# A nanobody against a Bradyrhizobium DUF2141 protein

Target, a DUF2141 domain-containing protein from Bradyrhizobium (possibly one domain of it): MMKIATAFISAVLLTSASGYAKDYRLDYGIETPTDGDAGSTACPYGVCHVKVEKLNLTVIIFLSRDDPDHARIQIEGKPGCCFFELGAPSQRIVPGDPPPRLRFFTGMAPQGLLYFQNEPAGNLYLRFHLD

Starting binder, a 122-residue nanobody (VHH): QVQLQESGGGLVQAGGSLRLSCAASGTTFRIDDMGWYRQAPGKERELVAGITSRGSTDYADSVKGRFTISRDNAKNTVYLQMNSLKPEDTAVYYCAVLLSSSSYSGGDEYYWGQGTQVTVSS

Predicted starting complex, target first:
């Protein structure tokens, strides 16, 4: 008795995560010395790309459903941007309320870290709504 | 979780010296870069000195020649030797460390200490 198709369809779950992988909601604020933007978006668990087109930046959020107390944040922009304190290419945060202020910088050094060639580029604020 | 314990702050006369220490514990990840920040009342927190895991150092212009950062990797401890102190060096000093990780949940991140007060009287 080969109900493989049925079991395969069950395993098909193929459907694929789509119906069972719920997004979380993310509110963001980002400011630079001359400009700013804010918004709200749905983010998939795993990797979320938030394009902040007004500022020509992309905020990248890594958040595993299996470790929801730790998010890792990156910001990508024009060459030389962006990094966090101590030249960190990413910042790990605990999703919480109120969200921490994440200062980001440009001007990264060849050895990965030239702290004092860093120029402040702005602040990022994130609020996670995990359910 | 990483825990950072600062010590060595206090009150000192201008021209004097202090040595700050910060020990990191509670992690099995390699501590990559370490640094000292300071924040005076009403001002933004600023980076004072940084040191890489390989010992390369850099300093804020305002402290070059007076402050020396060093680290002891065996003890996961970073030090800031502060000489020729000036009243404008008065601030809360924070130790910060960057943890390096290859796992998704433990990506690169920095952690802060609770801060230690340095007060330089004229």
């Amino acid at each position: 008795m080969m109900k493989i198709a049925t079991a395969f369809i069950s395993a098909v779950l193929l459907t694929s995560a789509s119906g069972y992988a719920k997004d979380y909601r993310l509110d963001y604020g980002i400011e630079t010395p001359t400009d700013g933007d804010a918004g709200s978006t749905a983010c998939p668990y795993g990797v979320c790309h938030v394009k902040v087109e007004k500022l020509n930046l992309t905020v990248i959020i890594f958040l595993s459903r299996d470790d929801p107390d730790h998010a890792r944040i990156q910001i990508e922009g024009k060459p030389g941007c962006c990094f966090f304190e101590l030249g960190a290419p990413s910042q790990r945060i605990v999703p919480g309320d109120p969200p921490p202020r994440l200062r980001f910088f440009t001007g990264m050094a060849p050895q990965g870290l030239l702290y004092f060639q860093n120029e402040p580029a702005g602040n990022l604020y994130l609020r996670f709504h995990l359910d | 979780q990483v825990q950072l314990q600062e010590s060595g702050g206090g009150l000192v006369q201008a021209g004097g010296s202090l040595r700050l220490s910060c020990a990191a514990s509670g992690t099995t990840f390699r501590i990559d870069d370490m640094g000292w920040y300071r924040q005076a009342p009403g001002k933004e927190r600023e980076l004072v000195a940084g040191i890489t895991s390989r010992g390369s150092t850099d300093y804020a212009d305002s402290v070059k020649g007076r402050f020396t950062i060093s680290r002891d990797n065996a003890k996961n401890t970073v030090y800031l030797q502060m000489n020729s102190l000036k009243p404008e060096d008065t601030a809360v000093y924070y130790c910060a460390v960057l943890l390096s990780s290859s796992s998704y949940s433990g990506g690169d991140e920095y952690y802060w200490g609770q801060g230690t007060q340095v007060t330089v009287s004229s």

## The site

The nanobody starts out using both its framework and its binding loops, the CDRs. Framework Tyr37 hydrogen-bonds to target Glu85 and the backbone of target Leu86, while Glu44 forms a salt bridge with target Arg101. Binder Asp33, Leu47, Asp58 and Ala60 lie along the target loop carrying Leu113, Tyr115 and Phe116. CDR3 runs past target Ala88 to Arg92.

Every structure and outcome here reflects a computer prediction of the interface, and none is a laboratory measurement. Numbering is sequential along each chain, with no antibody scheme applied. All substitutions are in the binder, and each step is compared with the parent, the best design so far.

## Around target Leu86

Step 1. The predicted effect of p.Met34Trp + p.Gly35Arg + p.Ser105Asn is much weaker binding. In the parent, Met34 and Gly35 of CDR1 only graze target Leu86, and Ser105 of CDR3 grazes target His70. The variant has no reliable placement on the target. Position 34 usually points into a nanobody's core, so tryptophan may disturb the fold, and arginine at 35 would bring bulk and charge beside a hydrophobic target residue. The effects cannot be separated.

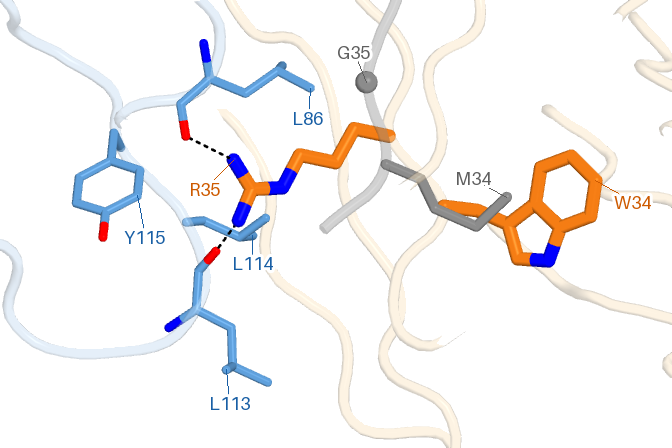
Substitutions p.Gly35Arg and p.Met34Trp near target Leu86, Leu113, Leu114 and Tyr115, with old side chains gray, new ones orange and target residues blue. These views use one predicted model apiece and draw its polar contacts as dashes; the text goes by what most predictions agree on, which may be fewer bonds.

Step 2. Checked in silico, p.Gly50Ile + p.Tyr59Ile + p.Tyr110Lys looks like a large downgrade. In CDR2, Gly50 lightly touches target Tyr115 and Tyr59 lightly touches target Phe116. Tyr110 of CDR3 rests against target Glu85 and Gln91. Lysine could in principle pair with that glutamate, but no trustworthy complex emerges. Crowding from a branched side chain at 50 is one possible cause.

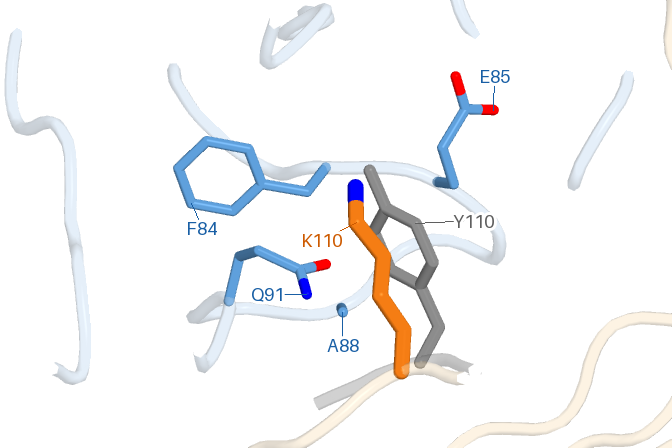
Substitution p.Tyr110Lys, overlaid on the parent's pose, with target Phe84, Glu85, Ala88 and Gln91.

Step 3. Modeled next is p.Val97Ser + p.Ser105Gly + p.Gly107Leu, which appears to impair binding. These CDR3 residues have only marginal contacts in the parent: Val97 with target Leu86, Ser105 with target His70, and Gly107 with target Arg72 and Ser90. The variant's position is uncertain, leaving no new contacts to read. Serine at 97 may remove hydrophobic support from the base of the loop.

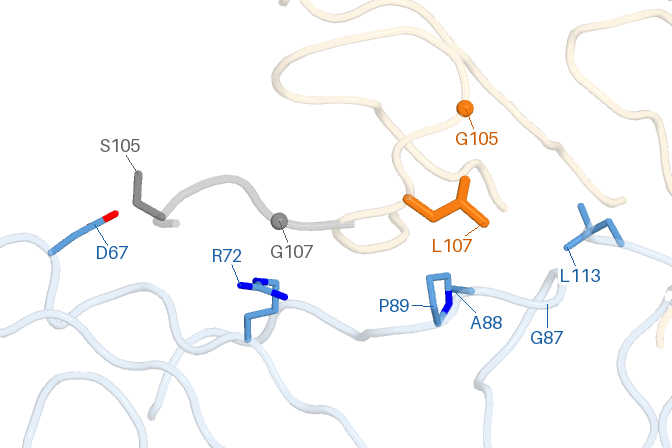
Substitutions p.Gly107Leu and p.Ser105Gly, overlaid on the parent's pose, with target residues including Arg72, Ala88 and Pro89.

Step 4. With p.Asp33Asn, the binder is predicted to hold the target more firmly. Asp33 of CDR1 lies against target Leu113 and Tyr115, whereas Asn33 hydrogen-bonds to the backbone of target Leu86 and contacts target Phe116. Asparagine is about the size of aspartate, but it is neutral and can donate a hydrogen bond, which plausibly suits a backbone group among hydrophobic side chains.

The pose shifts as well. Binder Leu47 gains a backbone hydrogen bond to target Asn118, and Thr52 settles against target Phe116. Binder Tyr37 loses its bond to the target Leu86 backbone, and Arg45 loses its backbone bond to target Arg103. This variant becomes the parent.

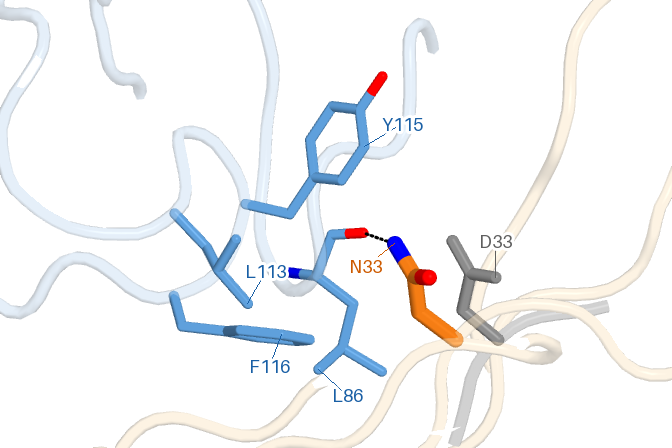
Substitution p.Asp33Asn with target Leu86, Leu113, Tyr115 and Phe116.

Step 5. For the binder in complex with the target, p.Ile51Met + p.Ala96Ile + p.Val97Ile is computed to reduce affinity sharply. Ile51 in CDR2 skims target Phe116, while Ala96 and Val97 at the base of CDR3 skim target Leu86. No dependable pose remains. All the replacements are hydrophobic, so shape or size is a likelier problem than polarity.

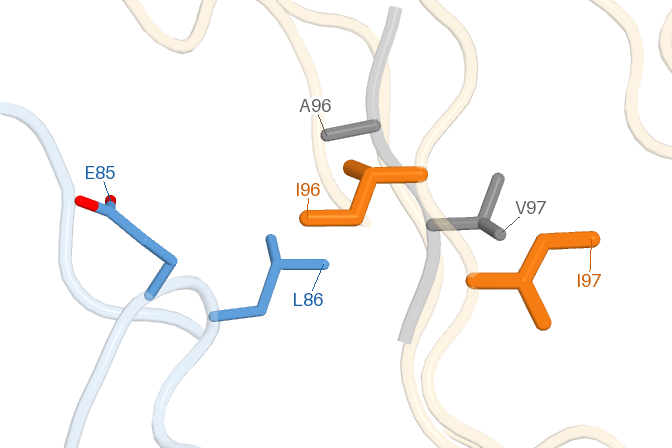
Substitutions p.Ala96Ile and p.Val97Ile with target Glu85 and Leu86.

Step 6. The expected effect of p.Gly35Leu + p.Gly50Lys + p.Ile51Met is far weaker binding. Gly35 sits at the edge of target Leu86, with Gly50 and Ile51 at the edge of target Phe116. The variant cannot be placed with confidence. A lightly touching glycine can look like a gap to fill, yet its lack of a side chain may be what lets the target approach.

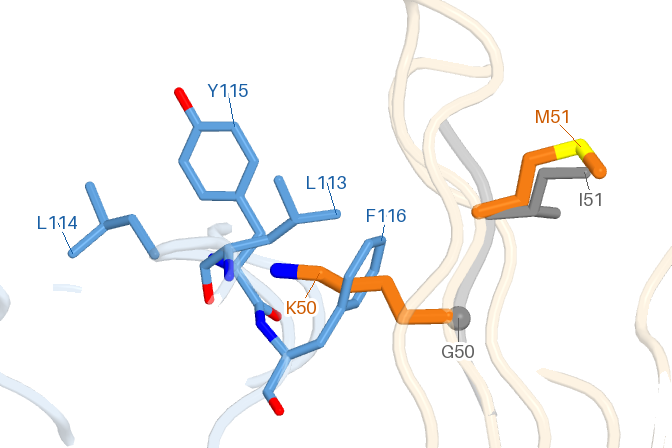
Substitutions p.Gly50Lys and p.Ile51Met, overlaid on the parent's pose, with target Leu113, Leu114, Tyr115 and Phe116.

## CDR3 and the target strands

Step 7. Checked in silico, p.Ser56Arg + p.Gly107Tyr + p.Tyr110Ala looks like an upgrade. Gly107 only brushes target Pro89 and Ser90, but Tyr107 lies against target Phe62 and Arg72 and makes a backbone hydrogen bond to target Ser90. An aromatic ring suits both a phenyl group and the flat end of an arginine. Ala110 keeps only faint contacts, giving up the tyrosine's packing on target Phe84, Glu85, Ala88 and Gln91 and its hydrogen bond to the last of these. Arg56, like the serine before it, just reaches target Leu113 and Phe116.

Elsewhere, binder Tyr37 regains its bond to the target Leu86 backbone, the Gly106 backbone bonds to target Gln74, and Leu98 stops packing against target Leu86. Tyr107 is an appealing explanation for the gain, but no step isolates it. All three substitutions pass into the new parent.

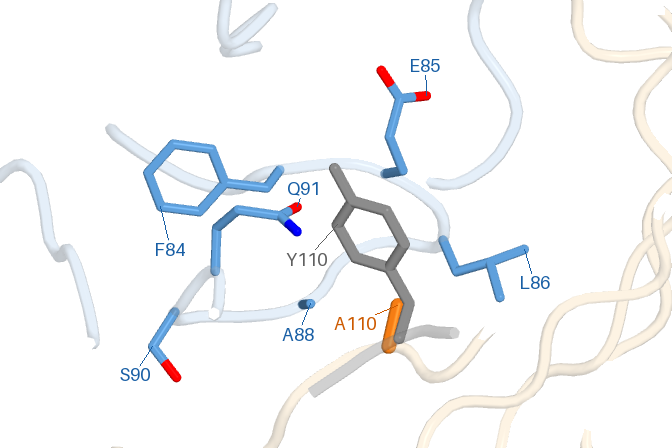
Substitution p.Tyr110Ala with target Phe84, Glu85, Leu86, Ala88, Ser90 and Gln91.

Step 8. The modeled variant p.Asn33Phe + p.Gly106Arg + p.Asp108Arg appears to impair binding severely. In the parent, Asn33 bonds to the target Leu86 backbone, Gly106 bonds to target Gln74, and Asp108 rests on target Pro89 while its backbone pairs with target Ser90. No credible arrangement survives. Phenylalanine cannot make the amide's hydrogen bond, and the added arginines may be repelled by target Arg72 and Arg92.

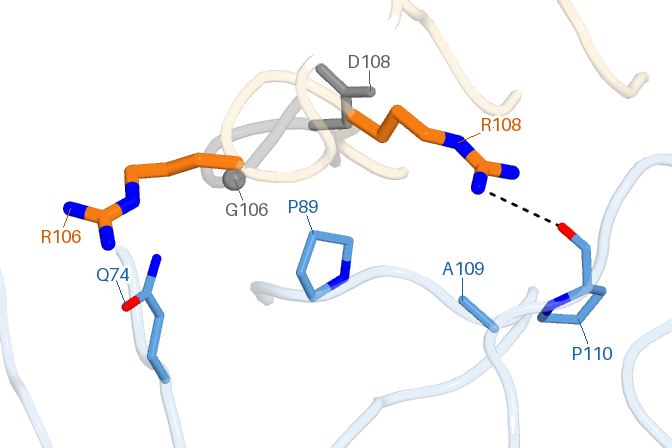
Substitutions p.Asp108Arg and p.Gly106Arg with target Gln74, Pro89, Ala109 and Pro110.

## Position 33 and the neighboring loops

Step 9. With p.Asn33Asp, the binder is expected to hold the target much less firmly. This lone reversion replaces the amide that bonds to the target Leu86 backbone and touches target Phe116, and the pose becomes unreliable. Together with step 4, it shows a predicted preference for asparagine over aspartate in two backgrounds, probably because a carboxylate cannot donate that bond and is costly to bury.

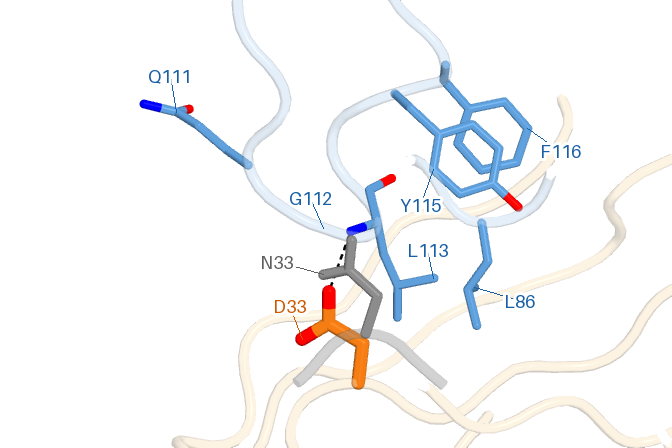
Substitution p.Asn33Asp with target residues including Leu86, Leu113, Tyr115 and Phe116.

Step 10. In the complex, p.Thr52Tyr + p.Val97Lys + p.Ser105Gln is predicted to reduce affinity. The binder adopts a different pose. Position 52 leaves target Phe116 for target Asp69, His70 and Val94, hydrogen-bonding to the histidine. Lys97 bonds to the backbone of target Asp97 and Gln105 to target Gln91, where the old residues only grazed target Leu86 and Pro89. These new bonds belong to another arrangement and apparently do not repay the loss of the old one.

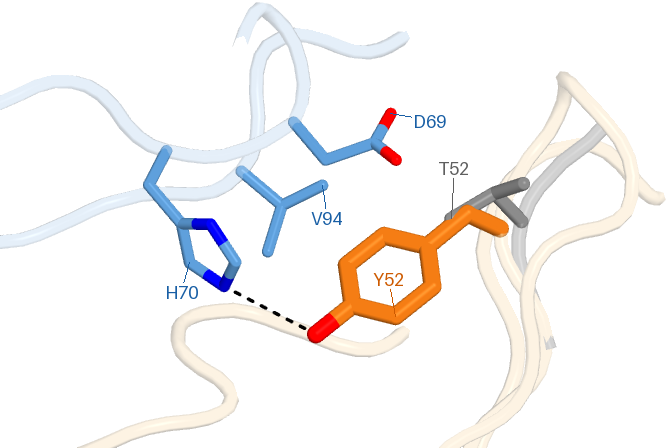
Substitution p.Thr52Tyr, with the old binder overlaid on the new pose, beside target Asp69, His70 and Val94.

Step 11. The computed effect of p.Asn33Asp + p.Ser105Gly + p.Tyr107Gly is a steep fall in binding. Asp33 trades target Leu86 and Phe116 for packing and a hydrogen bond with target Tyr115. Gly107 leaves target Phe62, Arg72 and Ser90 and merely brushes target Pro89, while Gly105 has no lasting contact.

The pose shifts, restoring starting contacts of binder Arg45, Leu47 and Ala60 with target Arg103, Tyr115 and Phe116, respectively. The backbone bonds to target Asn118 and Gln74 disappear, as does binder Asp108's packing on target Pro89. Much of the interface built in steps 4 and 7 is thus undone.

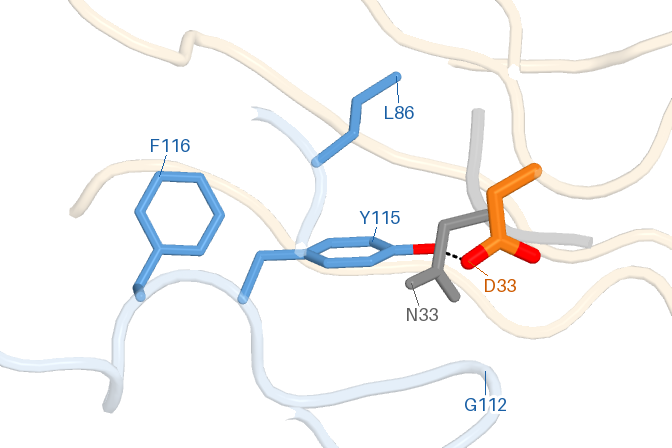
Substitution p.Asn33Asp with target Leu86, Gly112, Tyr115 and Phe116.

Step 12. Checked in silico, p.Tyr104Pro + p.Tyr107Gly + p.Glu109Asp looks like a downgrade. Position 104 has no stable target contact either way. Asp109 keeps the glutamate's salt bridge to target Arg92, adds one to target Arg72 and bonds to the target Arg92 backbone. Gly107 makes a backbone bond to target Arg72 but lacks the ring that covered it and target Phe62. The bond to target Arg103 returns, while those to target Asn118 and Gln74 go. Extra charge pairing seems not to offset these losses, though proline may also distort the loop.

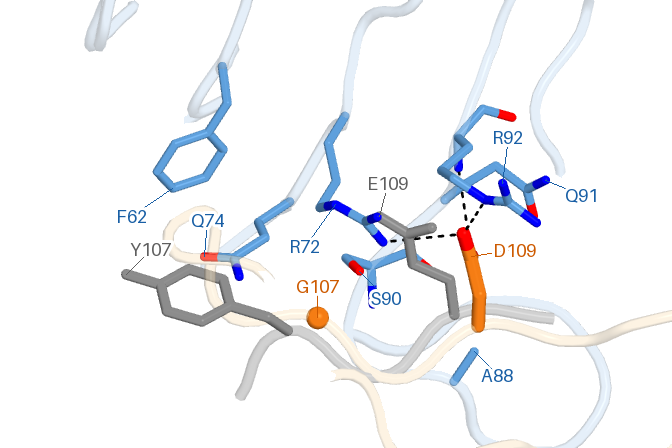
Substitutions p.Glu109Asp and p.Tyr107Gly with target residues including Phe62, Arg72, Gln74, Ser90 and Arg92.

## CDR2 and target Phe116

Step 13. Modeled on its own, p.Asp58Val appears to impair binding. Asp58 lies against target Phe116, and valine keeps that contact while adding target Leu113. Binder Leu98 returns to target Leu86, but Tyr37 loses its hydrogen bond to that residue's backbone. The lost bond may matter, although the contacts do not clearly explain why a seemingly good hydrophobic match fares worse.

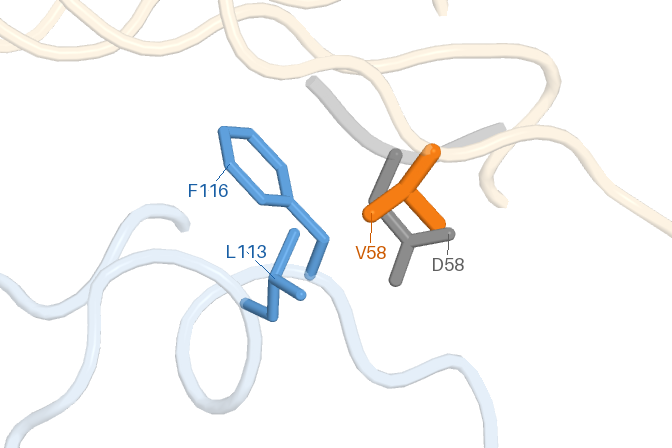
Substitution p.Asp58Val with target Leu113 and Phe116.

Step 14. With p.Gly50Glu, the predicted hold on the target is far looser. Gly50 just touches target Phe116, and the glutamate variant finds no convincing pose. This step isolates position 50. Since variants carrying isoleucine or lysine here also fare badly, lack of room is a more consistent explanation than charge.

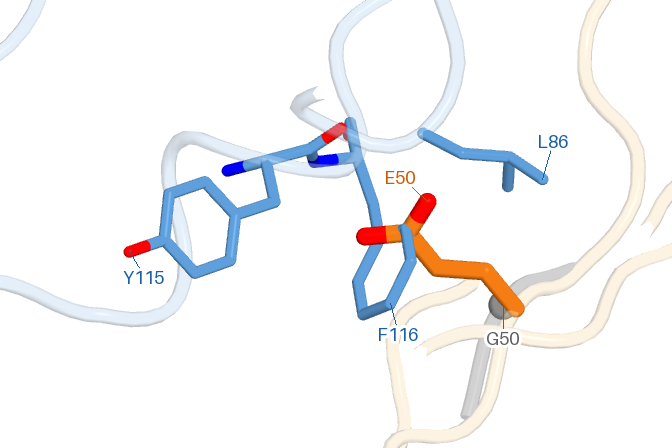
Substitution p.Gly50Glu, overlaid on the parent's pose, with target Leu86, Tyr115 and Phe116.

Step 15. For the complex, p.Asn33Asp + p.Tyr107Gly + p.Glu109Asp is computed to reduce affinity greatly. It removes the amide facing target Leu86 and Phe116, removes the ring on target Phe62 and Arg72, and shortens the acid paired with target Arg92. The binder's placement is unresolved. Step 9 shows that Asp33 alone could account for a loss this large.

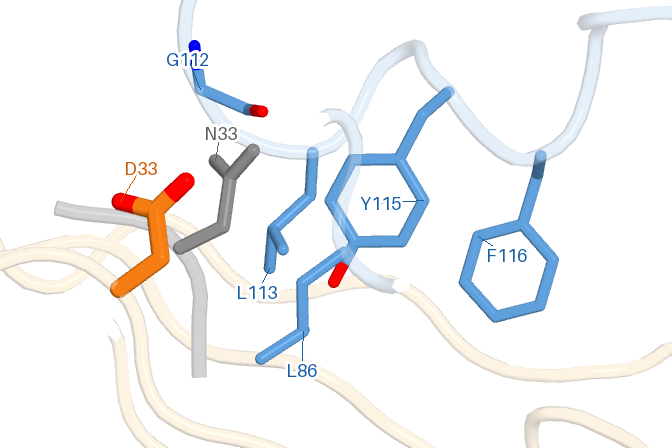
Substitution p.Asn33Asp with target Leu86, Gly112, Leu113, Tyr115 and Phe116.

Step 16. The predicted effect of p.Thr57Gln + p.Asp58Gly + p.Ser105Thr is stronger binding. Gln57 brushes target Phe116 as well as target Leu113, which the threonine already grazed. Gly58 exchanges the aspartate's packing on target Phe116 for light touches on both residues, and Thr105 loses the serine's faint contact with target Pro89. The contacts offer little explanation. Shedding a charge beside a hydrophobic patch without adding valine's bulk might help, but no single substitution can be credited. All three join the parent.

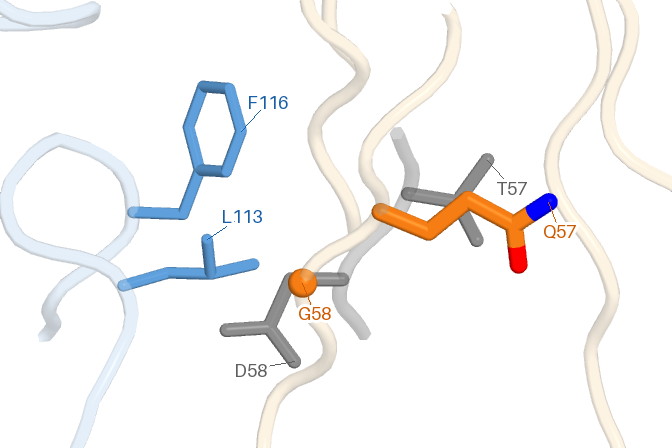
Substitutions p.Asp58Gly and p.Thr57Gln with target Leu113 and Phe116.

Step 17. Checked in silico, p.Gly35Glu + p.Ala96Arg + p.Tyr107Phe looks like a major downgrade. In this parent Gly35 grazes target Leu86, Ala96 packs against it, and Tyr107 covers target Phe62 and Arg72. The variant yields no reliable complex. Large charged groups beside the target leucine seem a likelier cause than the missing hydroxyl at 107, so phenylalanine's own effect stays unknown.

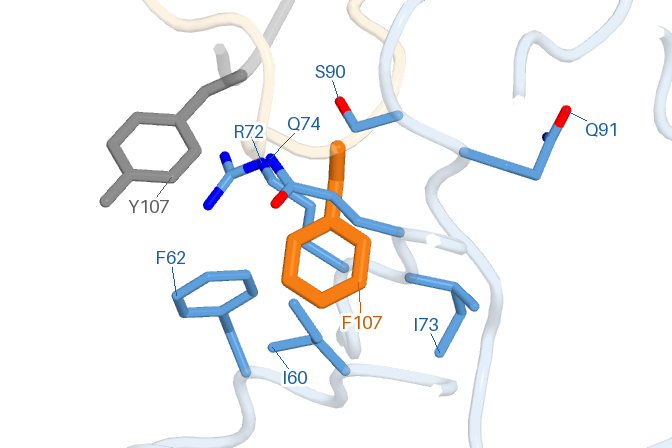
Substitution p.Tyr107Phe, overlaid on the parent's pose, with target residues including Phe62, Arg72, Gln74 and Ser90.

Step 18. Modeled here is p.Thr52Ser, which appears to impair binding. Thr52 rests against target Phe116, whereas serine only skims target Gly112 and Leu114. Serine keeps the hydroxyl but lacks the methyl group, suggesting that this small nonpolar surface helps seat the target's ring. The parent is retained.

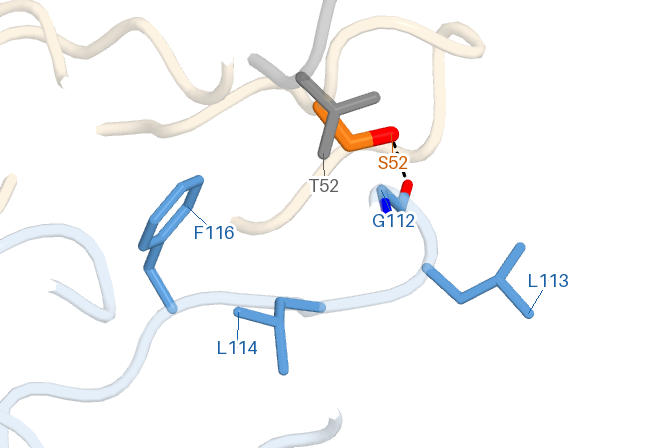
Substitution p.Thr52Ser with target Gly112, Leu113, Leu114 and Phe116.

## What the predictions favor

The best design comes from step 16 and carries p.Asp33Asn + p.Ser56Arg + p.Thr57Gln + p.Asp58Gly + p.Ser105Thr + p.Gly107Tyr + p.Tyr110Ala. It is predicted to bind far better than the starting nanobody, with moderate confidence in the modeled interface.

Its sequence: QVQLQESGGGLVQAGGSLRLSCAASGTTFRIDNMGWYRQAPGKERELVAGITSRGRQGYADSVKGRFTISRDNAKNTVYLQMNSLKPEDTAVYYCAVLLSSSSYTGYDEAYWGQGTQVTVSS

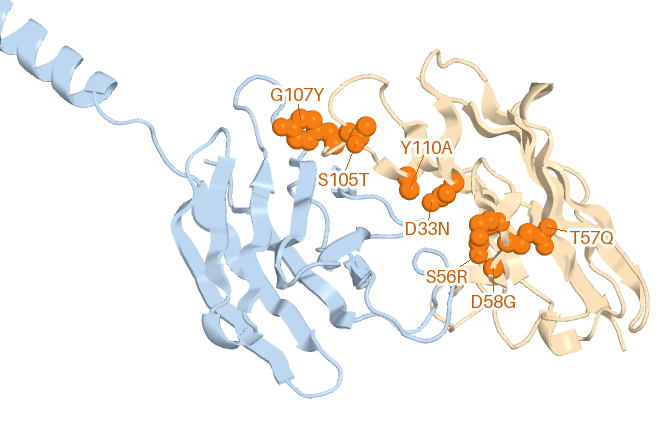
The whole final complex, with the target pale blue, the binder pale orange and side chains that differ from the start as orange spheres.

Around target Leu86 and Phe116, the predictions favor a close fit from modest side chains. The best-supported binder choices are the neutral amide of Asn33, threonine at 52 and glycine at 50. Small residues at 35 and 96 also appear preferable, although they were changed only in combinations. The framework carries part of the interface throughout: in the best design Tyr37 and Trp112 meet target Glu85, Glu44 pairs with target Arg101, and Leu47 lies along target Phe116 to Asn118.

In CDR3, the favored arrangement has Leu98 on target Ala88, an aromatic ring at 107 against target Phe62 and Arg72, and an acid at 109 paired with target Arg72 and Arg92. The backbone of Gly106 bonds to target Gln74, and those of Tyr107 and Asp108 to target Ser90. These preferences rest on contacts and combined substitutions, so they are less certain.

The predictions argue against aspartate at binder position 33, serine at 52, valine at 58 and added bulk at 50. More tentatively, they disfavor enlarging 35 or 96, removing the ring at 107, and placing arginines at 106 and 108, near the target's own positive charges.